# Design review: a minibinder for a bacterial short subunit dehydrogenase

This site on a bacterial short subunit dehydrogenase poses a mixed chemical problem. A strand presents backbone groups that can hydrogen-bond, while nearby helices and loops place aromatic and aliphatic side chains among polar and charged ones. Every structure and outcome here is computed, so each change in binding is a prediction rather than a measurement.

Target sequence: MAKTIFITGATSGFGKLWTEALLQRGYNVVATSRKANAFTALSEKYGDQLLPLQLDITDREAVFAAVNKASEHFGQLDVVINNAGYGVFGAVEEIG

Starting binder, 64 residues: MIIVNVREEEIGGRRVLVVDIEYDDESESLPRFIRSKLPEPIQKSESYEIRSKNRVTYVFPLNQ

Computed backbone of the complex, before any changes:
């Protein structure tokens, strides 16, 4: 089963670069951004490998919901990359 | 599960990218796997690592 990687910070160049690199290698990727439609081109190219989510990482309840949705969608979460520079690490530990 | 925290910091007037990796398993292959998935410019950067039980931190200088 392919590994599933959750990435925050779609407005950061590193987050975008990592998302595409991981998709190219066959991983499932959940990519988040505050901006709607931030991943339209990648979704067209990679289809079901990518789950784009609009997310404000300062909203802890929304972060919990996004992590749960990601896990339900792909059946597992293997890696969480907190690239947005805030808070997501603490929320993941509270869930786990 | 692996938790990766990425942040930019300034150390001694130099911008750096800090990548903290926390993991449940003792294999060093996992930190190397994560490092190998960084974008090429970061992988080519001069870097150093700080290692403890179940945690490794990579520090990469950022050029401007």
């Amino acid at each position: 089963m392919a590994k599933t990687i959750f990435i925050t910070g779609a407005t950061s160049g590193f987050g975008k670069l990592w998302t595409e690199a991981l998709l190219q290698r066959g991983y499932n990727v959940v990519a988040t951004s505050r901006k709607a439609n931030a991943f339209t081109a990648l979704s067209e190219k990679y289809g079901d490998q990518l789950l784009p989510l609009q997310l404000d990482i300062t909203d802890r309840e929304a972060v919990f919901a996004a992590v749960n949705k990601a896990s339900e969608h792909f059946g597992q979460l293997d890696v969480v990359i907190n690239n947005a520079g805030y808070g997501v690490f603490g929320a993941v530990e509270e869930i786990g | 599960m692996i938790i990766v925290n990425v942040r930019e910091e300034e150390i001694g007037g130099r911008r750096v990218l800090v990548v903290d990796i926390e993991y449940d398993d003792e294999s060093e292959s996992l930190p190397r796997f994560i490092r190998s998935k960084l974008p090429e410019p970061i992988q080519k950067s001069e870097s150093y690592e700080i290692r403890s039980k179940n945690r490794v931190t990579y520090v990469f200088p950022l050029n401007q």

At the start, the binder's first strand pairs with the target, with backbone hydrogen bonds from I2, V4 and V6 to target D78, V80 and N82. Binder M1 rests on target L77. Binder V6 and L38 meet target W18, while binder L17, P39 and I42 gather around target F14. Each variant is made from the working design, the best so far, and is compared with it.

## 1. M1F and L38K

Together, the loop mutations M1F and L38K are predicted to be very harmful. In the working design, M1 lies against target L77 and L38 against target W18, but the variant has no reliable bound pose. A rigid ring may fit poorly at the first site, or a charge at the second.

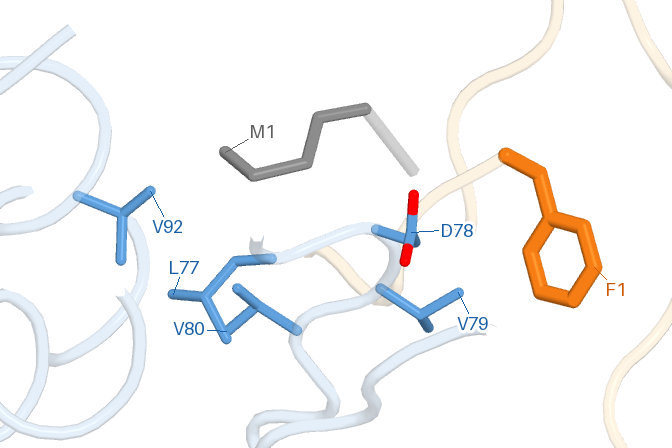
M1F, overlaid on the earlier pose, with the old side chain gray, the new one orange and target L77, D78, V79, V80 and V92 blue. Only one of the repeated predictions is pictured each time, with dashes for its possible hydrogen bonds; the discussion ignores those that don't recur across predictions.

## 2. V4N, N5V and K37D

The variant with V4N, N5V and K37D ranks worse, and its placement is uncertain. V4 normally packs against target I81, N5 hydrogen-bonds to target N82, and K37 in the helix only grazes target W18. Swapping the strand's polar and nonpolar side chains plausibly mismatches both, although no mutation is tested alone.

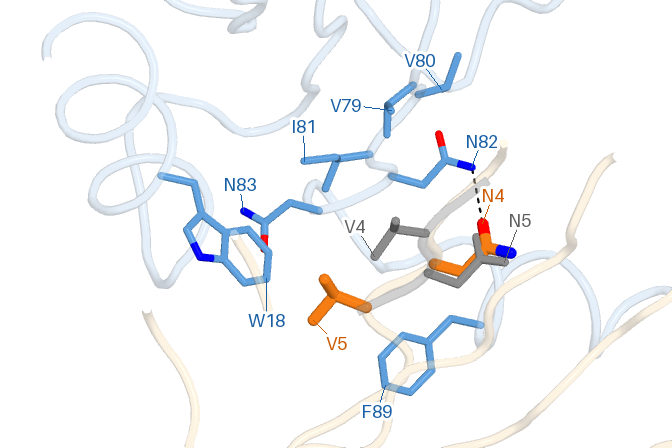
V4N and N5V near target W18, V80, I81 and N82.

## 3. M1F

On its own, M1F is predicted to be deleterious. No dependable pose emerges, suggesting that flexible methionine suits the surface at target L77 better than a ring does. The penalty is smaller than in variant 1, so L38K probably adds harm there.

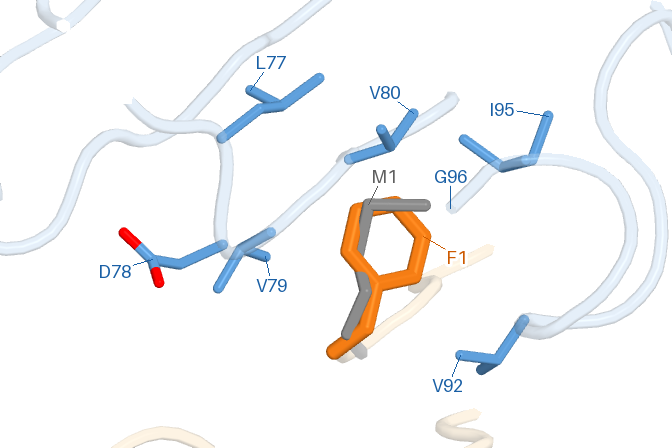
M1F beside target L77, D78, V80 and V92.

## 4. I34M

With I34M in its helix, the binder is predicted to bind more tightly. Isoleucine has no consistent target contact, whereas methionine packs against target W18 and I81 and forms a backbone-mediated hydrogen bond with W18. The longer, unbranched chain probably reaches nonpolar surface that isoleucine cannot. I34M enters the working design.

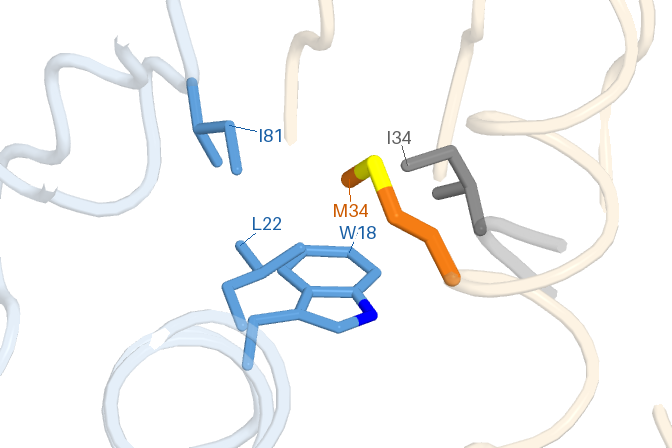
I34M with target W18, L22 and I81, the old binder overlaid on the new pose.

## 5. F33Q

The helix mutation F33Q is predicted to be harmful. Phenylalanine lies across target A21, L22 and R25, while glutamine finds no lasting partner. Binder L30 also loses target Y27, and M34 loses its packing with target I81 and its hydrogen bond to W18. Removing the ring without a replacement contact appears to unsettle the helix.

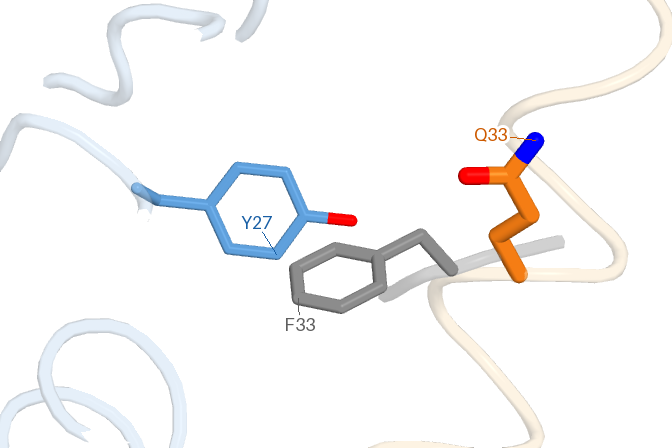
F33Q near target Y27, the old binder overlaid on the new pose.

## 6. N5Y, L17E and L38G

Combining N5Y, L17E and L38G gives a design predicted to bind far worse. It cannot be placed reliably. The mutations replace the asparagine bonded to target N82, put a charge where the second strand meets target F14, and delete a side chain touching target F14 and W18. Any of these could contribute.

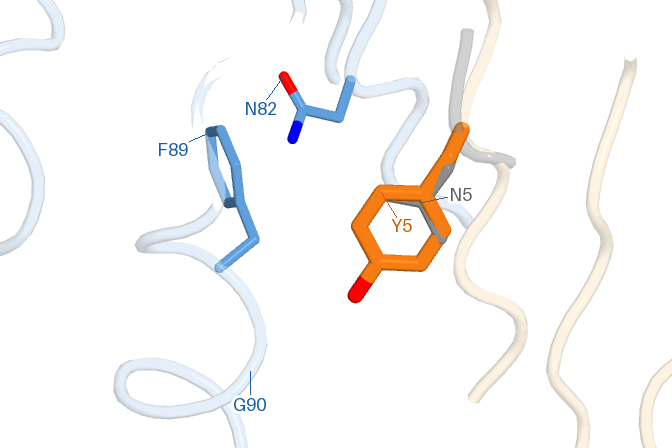
N5Y beside target N82, F89 and G90.

## 7. V4Y

The V4Y variant is predicted to bind more weakly. Its backbone bonds to target V80 and N82 survive, but side-chain packing shifts from target W18 and I81 to V79 and I81. Binder L17 gains target W18 and L62 gains F14, while binder I2 loses V79 and P39 loses F14. The large ring seems to force an unfavorable repacking.

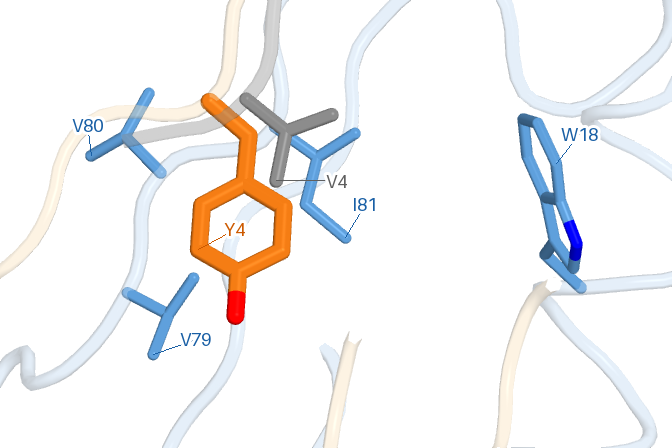
V4Y among target W18, V79, V80 and I81.

## 8. I2W

I2W ranks worse. Tryptophan keeps the strand's bonds to target D78 and V80 and its contact with V79, and binder M1 gains D78. The losses lie farther away: L30 leaves target Y27, L38 leaves target F14, and M34 loses its hydrogen bond to target W18. Extra bulk here may shift how the binder sits.

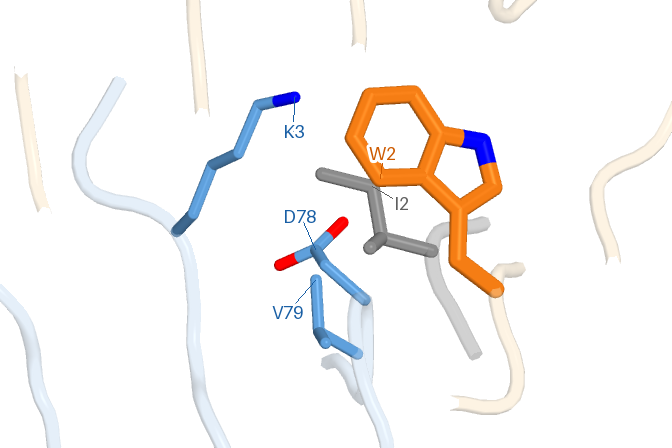
I2W beside target K3, D78 and V79.

## 9. N5Y, L17I and M34V

The set N5Y, L17I and M34V is predicted to be strongly deleterious. No trustworthy complex is available to explain why. Valine probably lacks methionine's reach toward target W18 and I81, but the other mutations could also disturb the hydrogen bond to target N82 and the packing at F14.

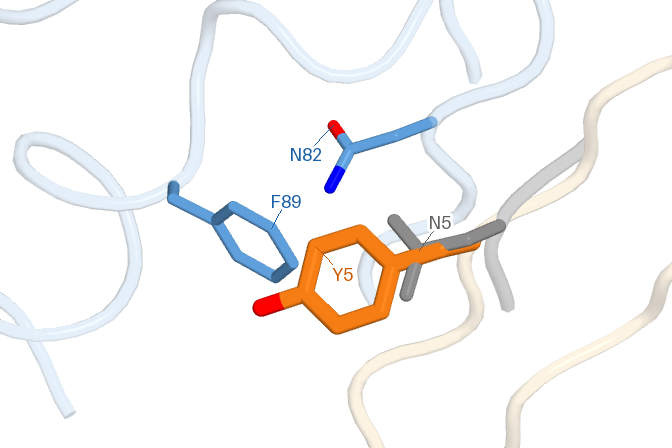
N5Y with target N82 and F89.

## 10. M1K, L17M and L30V

With M1K, L17M and L30V, the design ranks far worse and has no well-defined pose. All three positions normally supply nonpolar packing: M1 on target L77, binder L17 on target F14, and helix residue L30 on target Y27 and V79. The cost of added charge cannot be separated from that of altered shape.

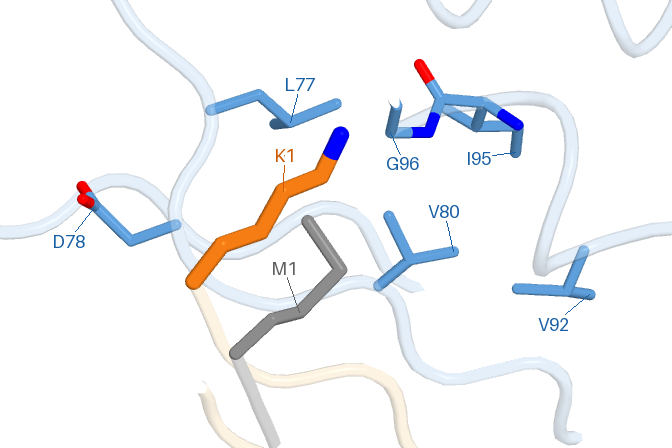
M1K near target L77, D78, V80 and V92.

## 11. I2R

I2R is predicted to be very harmful. Isoleucine covers target V79 while its backbone pairs with D78 and V80, and no convincing pose remains with arginine. Although target D78 is acidic, this side chain appears to need a nonpolar fit against V79.

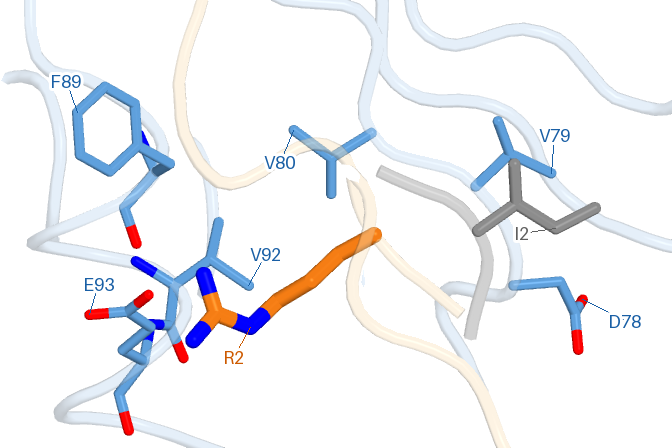
I2R overlaid on the earlier pose, near target D78, V79 and V80.

## 12. I2V, R7F and K37S

The variant carrying I2V, R7F and K37S is predicted to bind better. V2 preserves isoleucine's contacts, and neither residue at position 7 engages the target consistently. K37 had rested on target A21, whereas S37 hydrogen-bonds to target W18, whose indole NH is a natural partner for a hydroxyl.

Binder V6, L30 and M34 gain target F14, K3 and V79 respectively, while L30 leaves target Y27 and F33 leaves A21 and L22. Serine is a plausible contributor, but its effect is not isolated. All three mutations are carried forward.

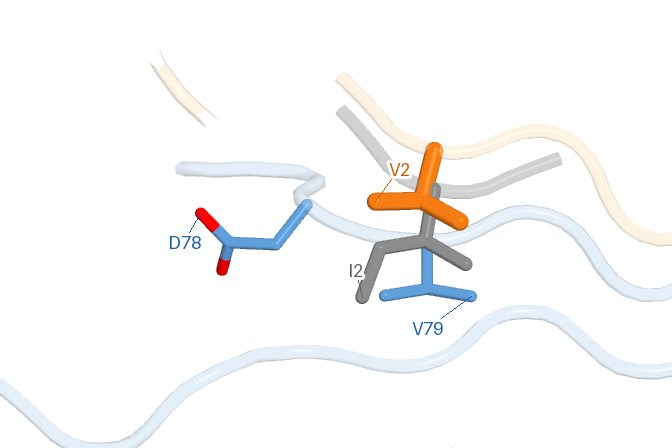
I2V beside target D78 and V79.

## 13. K44R

The loop mutation K44R ranks worse. Neither side chain holds a target contact. Elsewhere, binder V6, L30 and M34 lose the contacts just gained, while L30 recovers target V79 and F33 recovers A21 and L22. The contacts do not explain how this remote change acts.

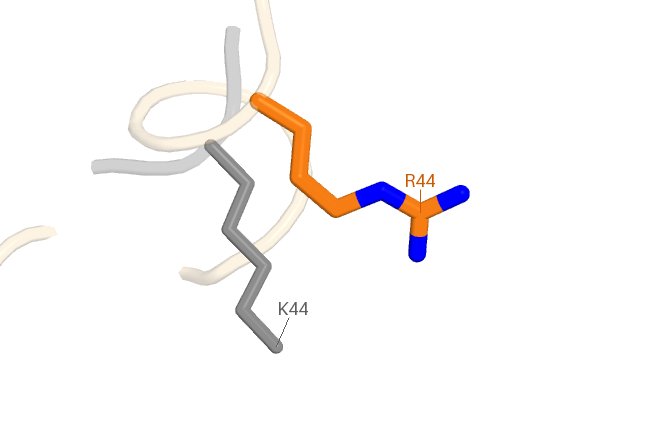
K44R, the old binder overlaid on the new pose, with no target residue close enough to draw.

## 14. N5Q, S37W and P39V

Taken together, N5Q, S37W and P39V are predicted to be neutral. W37 spreads over target W18, L22, R25 and I81, and Q5 trades a hydrogen bond for packing against target N82 and Y86. V39, however, gives up proline's contacts with target F14, L17 and W18. Gains and losses may cancel, and the working design is unchanged.

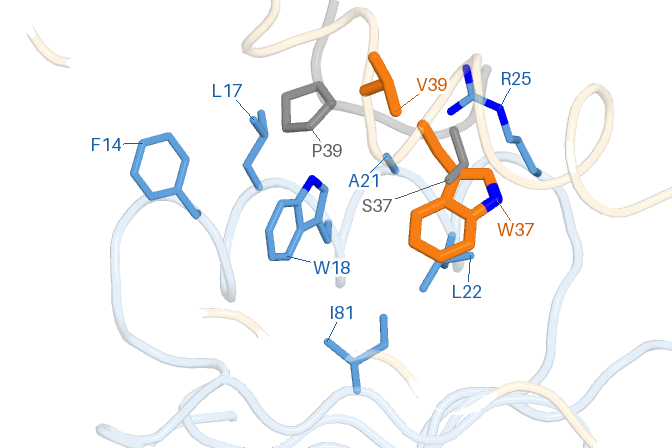
S37W and P39V with target F14, L17, W18, L22, R25 and I81.

## 15. S36E

S36E, in the helix, is predicted to be beneficial. Serine's hydrogen bond to target R25 becomes a salt bridge, and the backbone-mediated bond to that residue persists. With no other contact changing, charge complementarity is the likely reason. The working design adopts S36E.

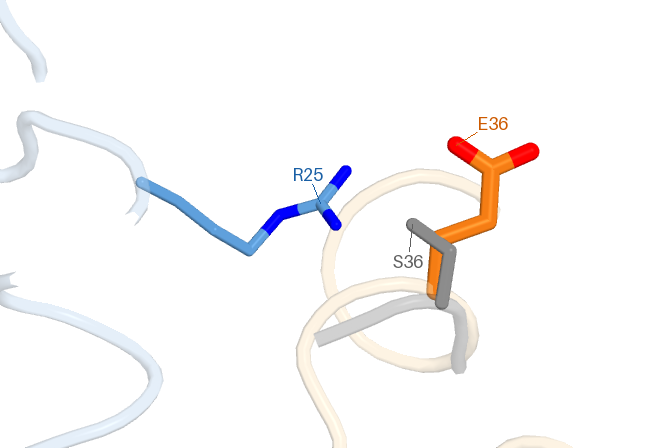
S36E beside target R25.

## 16. E36Q and S37G

With E36Q and S37G, the binder is predicted to bind far more weakly. Backbone-mediated bonds remain, but glutamine loses the salt bridge to target R25 and glycine loses serine's other hydrogen bond to target W18. A new contact between binder I42 and target F14 does not compensate. These polar side chains appear important, though their separate shares are unknown.

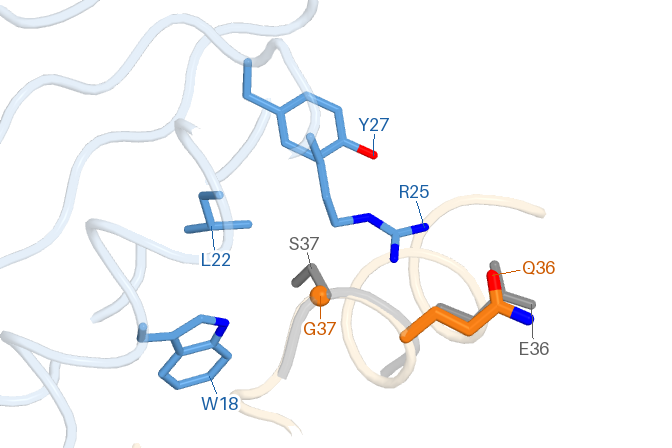
E36Q and S37G near target W18, L22, R25 and Y27.

## 17. P31Q and F33E

The helix mutations P31Q and F33E are jointly predicted to be helpful. F33 by now only brushes target Y27, whereas E33 hydrogen-bonds to it. Position 31 has no regular partner before or after. Binder L30 moves from target K3 to D78 and V79, and M34 gains target L22, while binder I3 and V4 lose packing with V80 and W18 respectively.

A carboxylate suits a tyrosine hydroxyl and supplies a contact that glutamine lacks in variant 5, but removing proline may also alter the helix. Both mutations are kept.

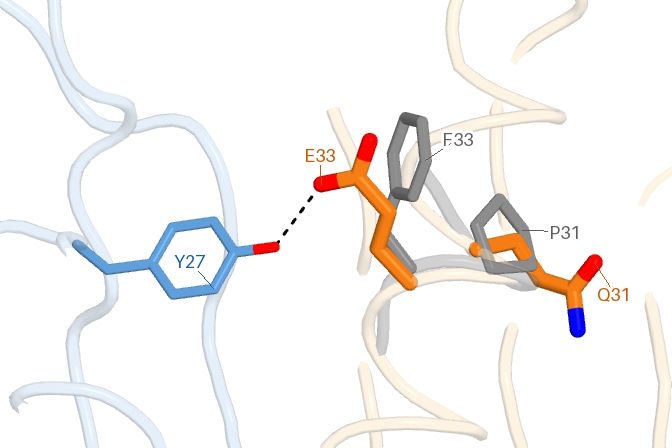
P31Q and F33E with target Y27.

## 18. V4L

V4L is predicted to be harmless, ranking about the same. Leucine retains the backbone bonds to target V80 and N82 and the contact with I81, and also reaches W18. A modest aliphatic extension seems tolerated without clear benefit, so V4 stays.

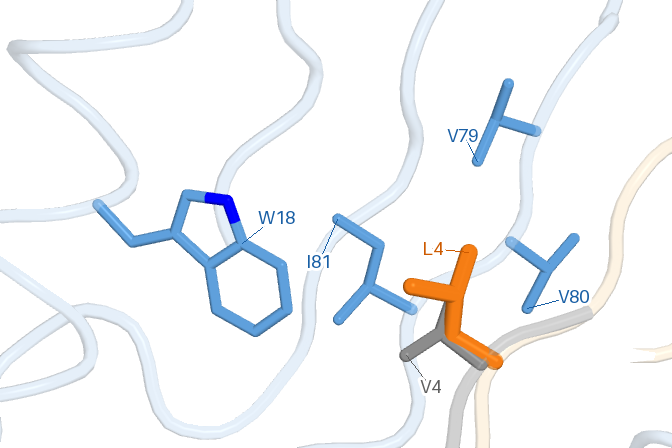
V4L among target W18, V79, V80 and I81.

## The resulting design

Variant 17 is the best overall and ranks far better than the start. It carries I2V, R7F, P31Q, F33E, I34M, S36E and K37S.

Final sequence: MVIVNVFEEEIGGRRVLVVDIEYDDESESLQREMRESLPEPIQKSESYEIRSKNRVTYVFPLNQ

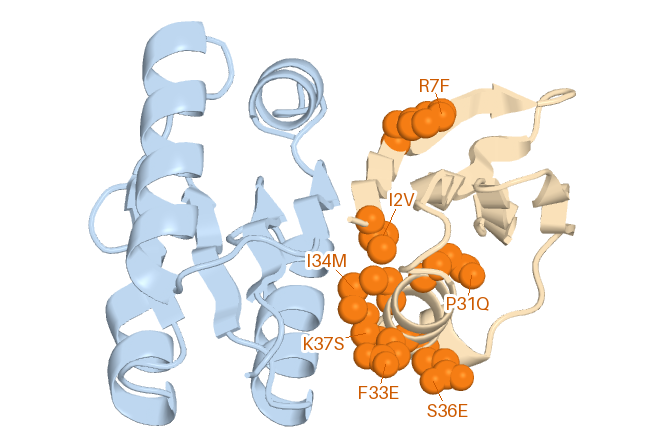
The final complex, with the target pale blue, the binder pale orange and side chains that differ from the start as orange spheres.

## What this target wants from a binder

The predictions favor a strand whose positions 2, 4 and 6 pair with target D78, V80 and N82 and carry modest aliphatic side chains: valine or isoleucine at 2, and valine or leucine at 4. Methionine is preferred over phenylalanine at position 1. The best design also retains N5 for target N82, and binder L17, L38 and P39 around target F14 and W18, though these positions are changed only in combinations.

In the helix, the predictions favor a long, flexible nonpolar residue at 34, where methionine ends up against target I5, L22, Y27 and V79, with binder L30 also covering V79. Around it they favor matched polar groups: E33 for target Y27, S37 for target W18 and E36 for target R25. Only E36 is tested alone, and its salt bridge is not evident in the final model, which retains the backbone-mediated bond.

The predictions argue against aromatic bulk at binder positions 1, 2 and 4, arginine at 2 or 44, glutamine at 33, and removing the charge at 36 together with the hydroxyl at 37.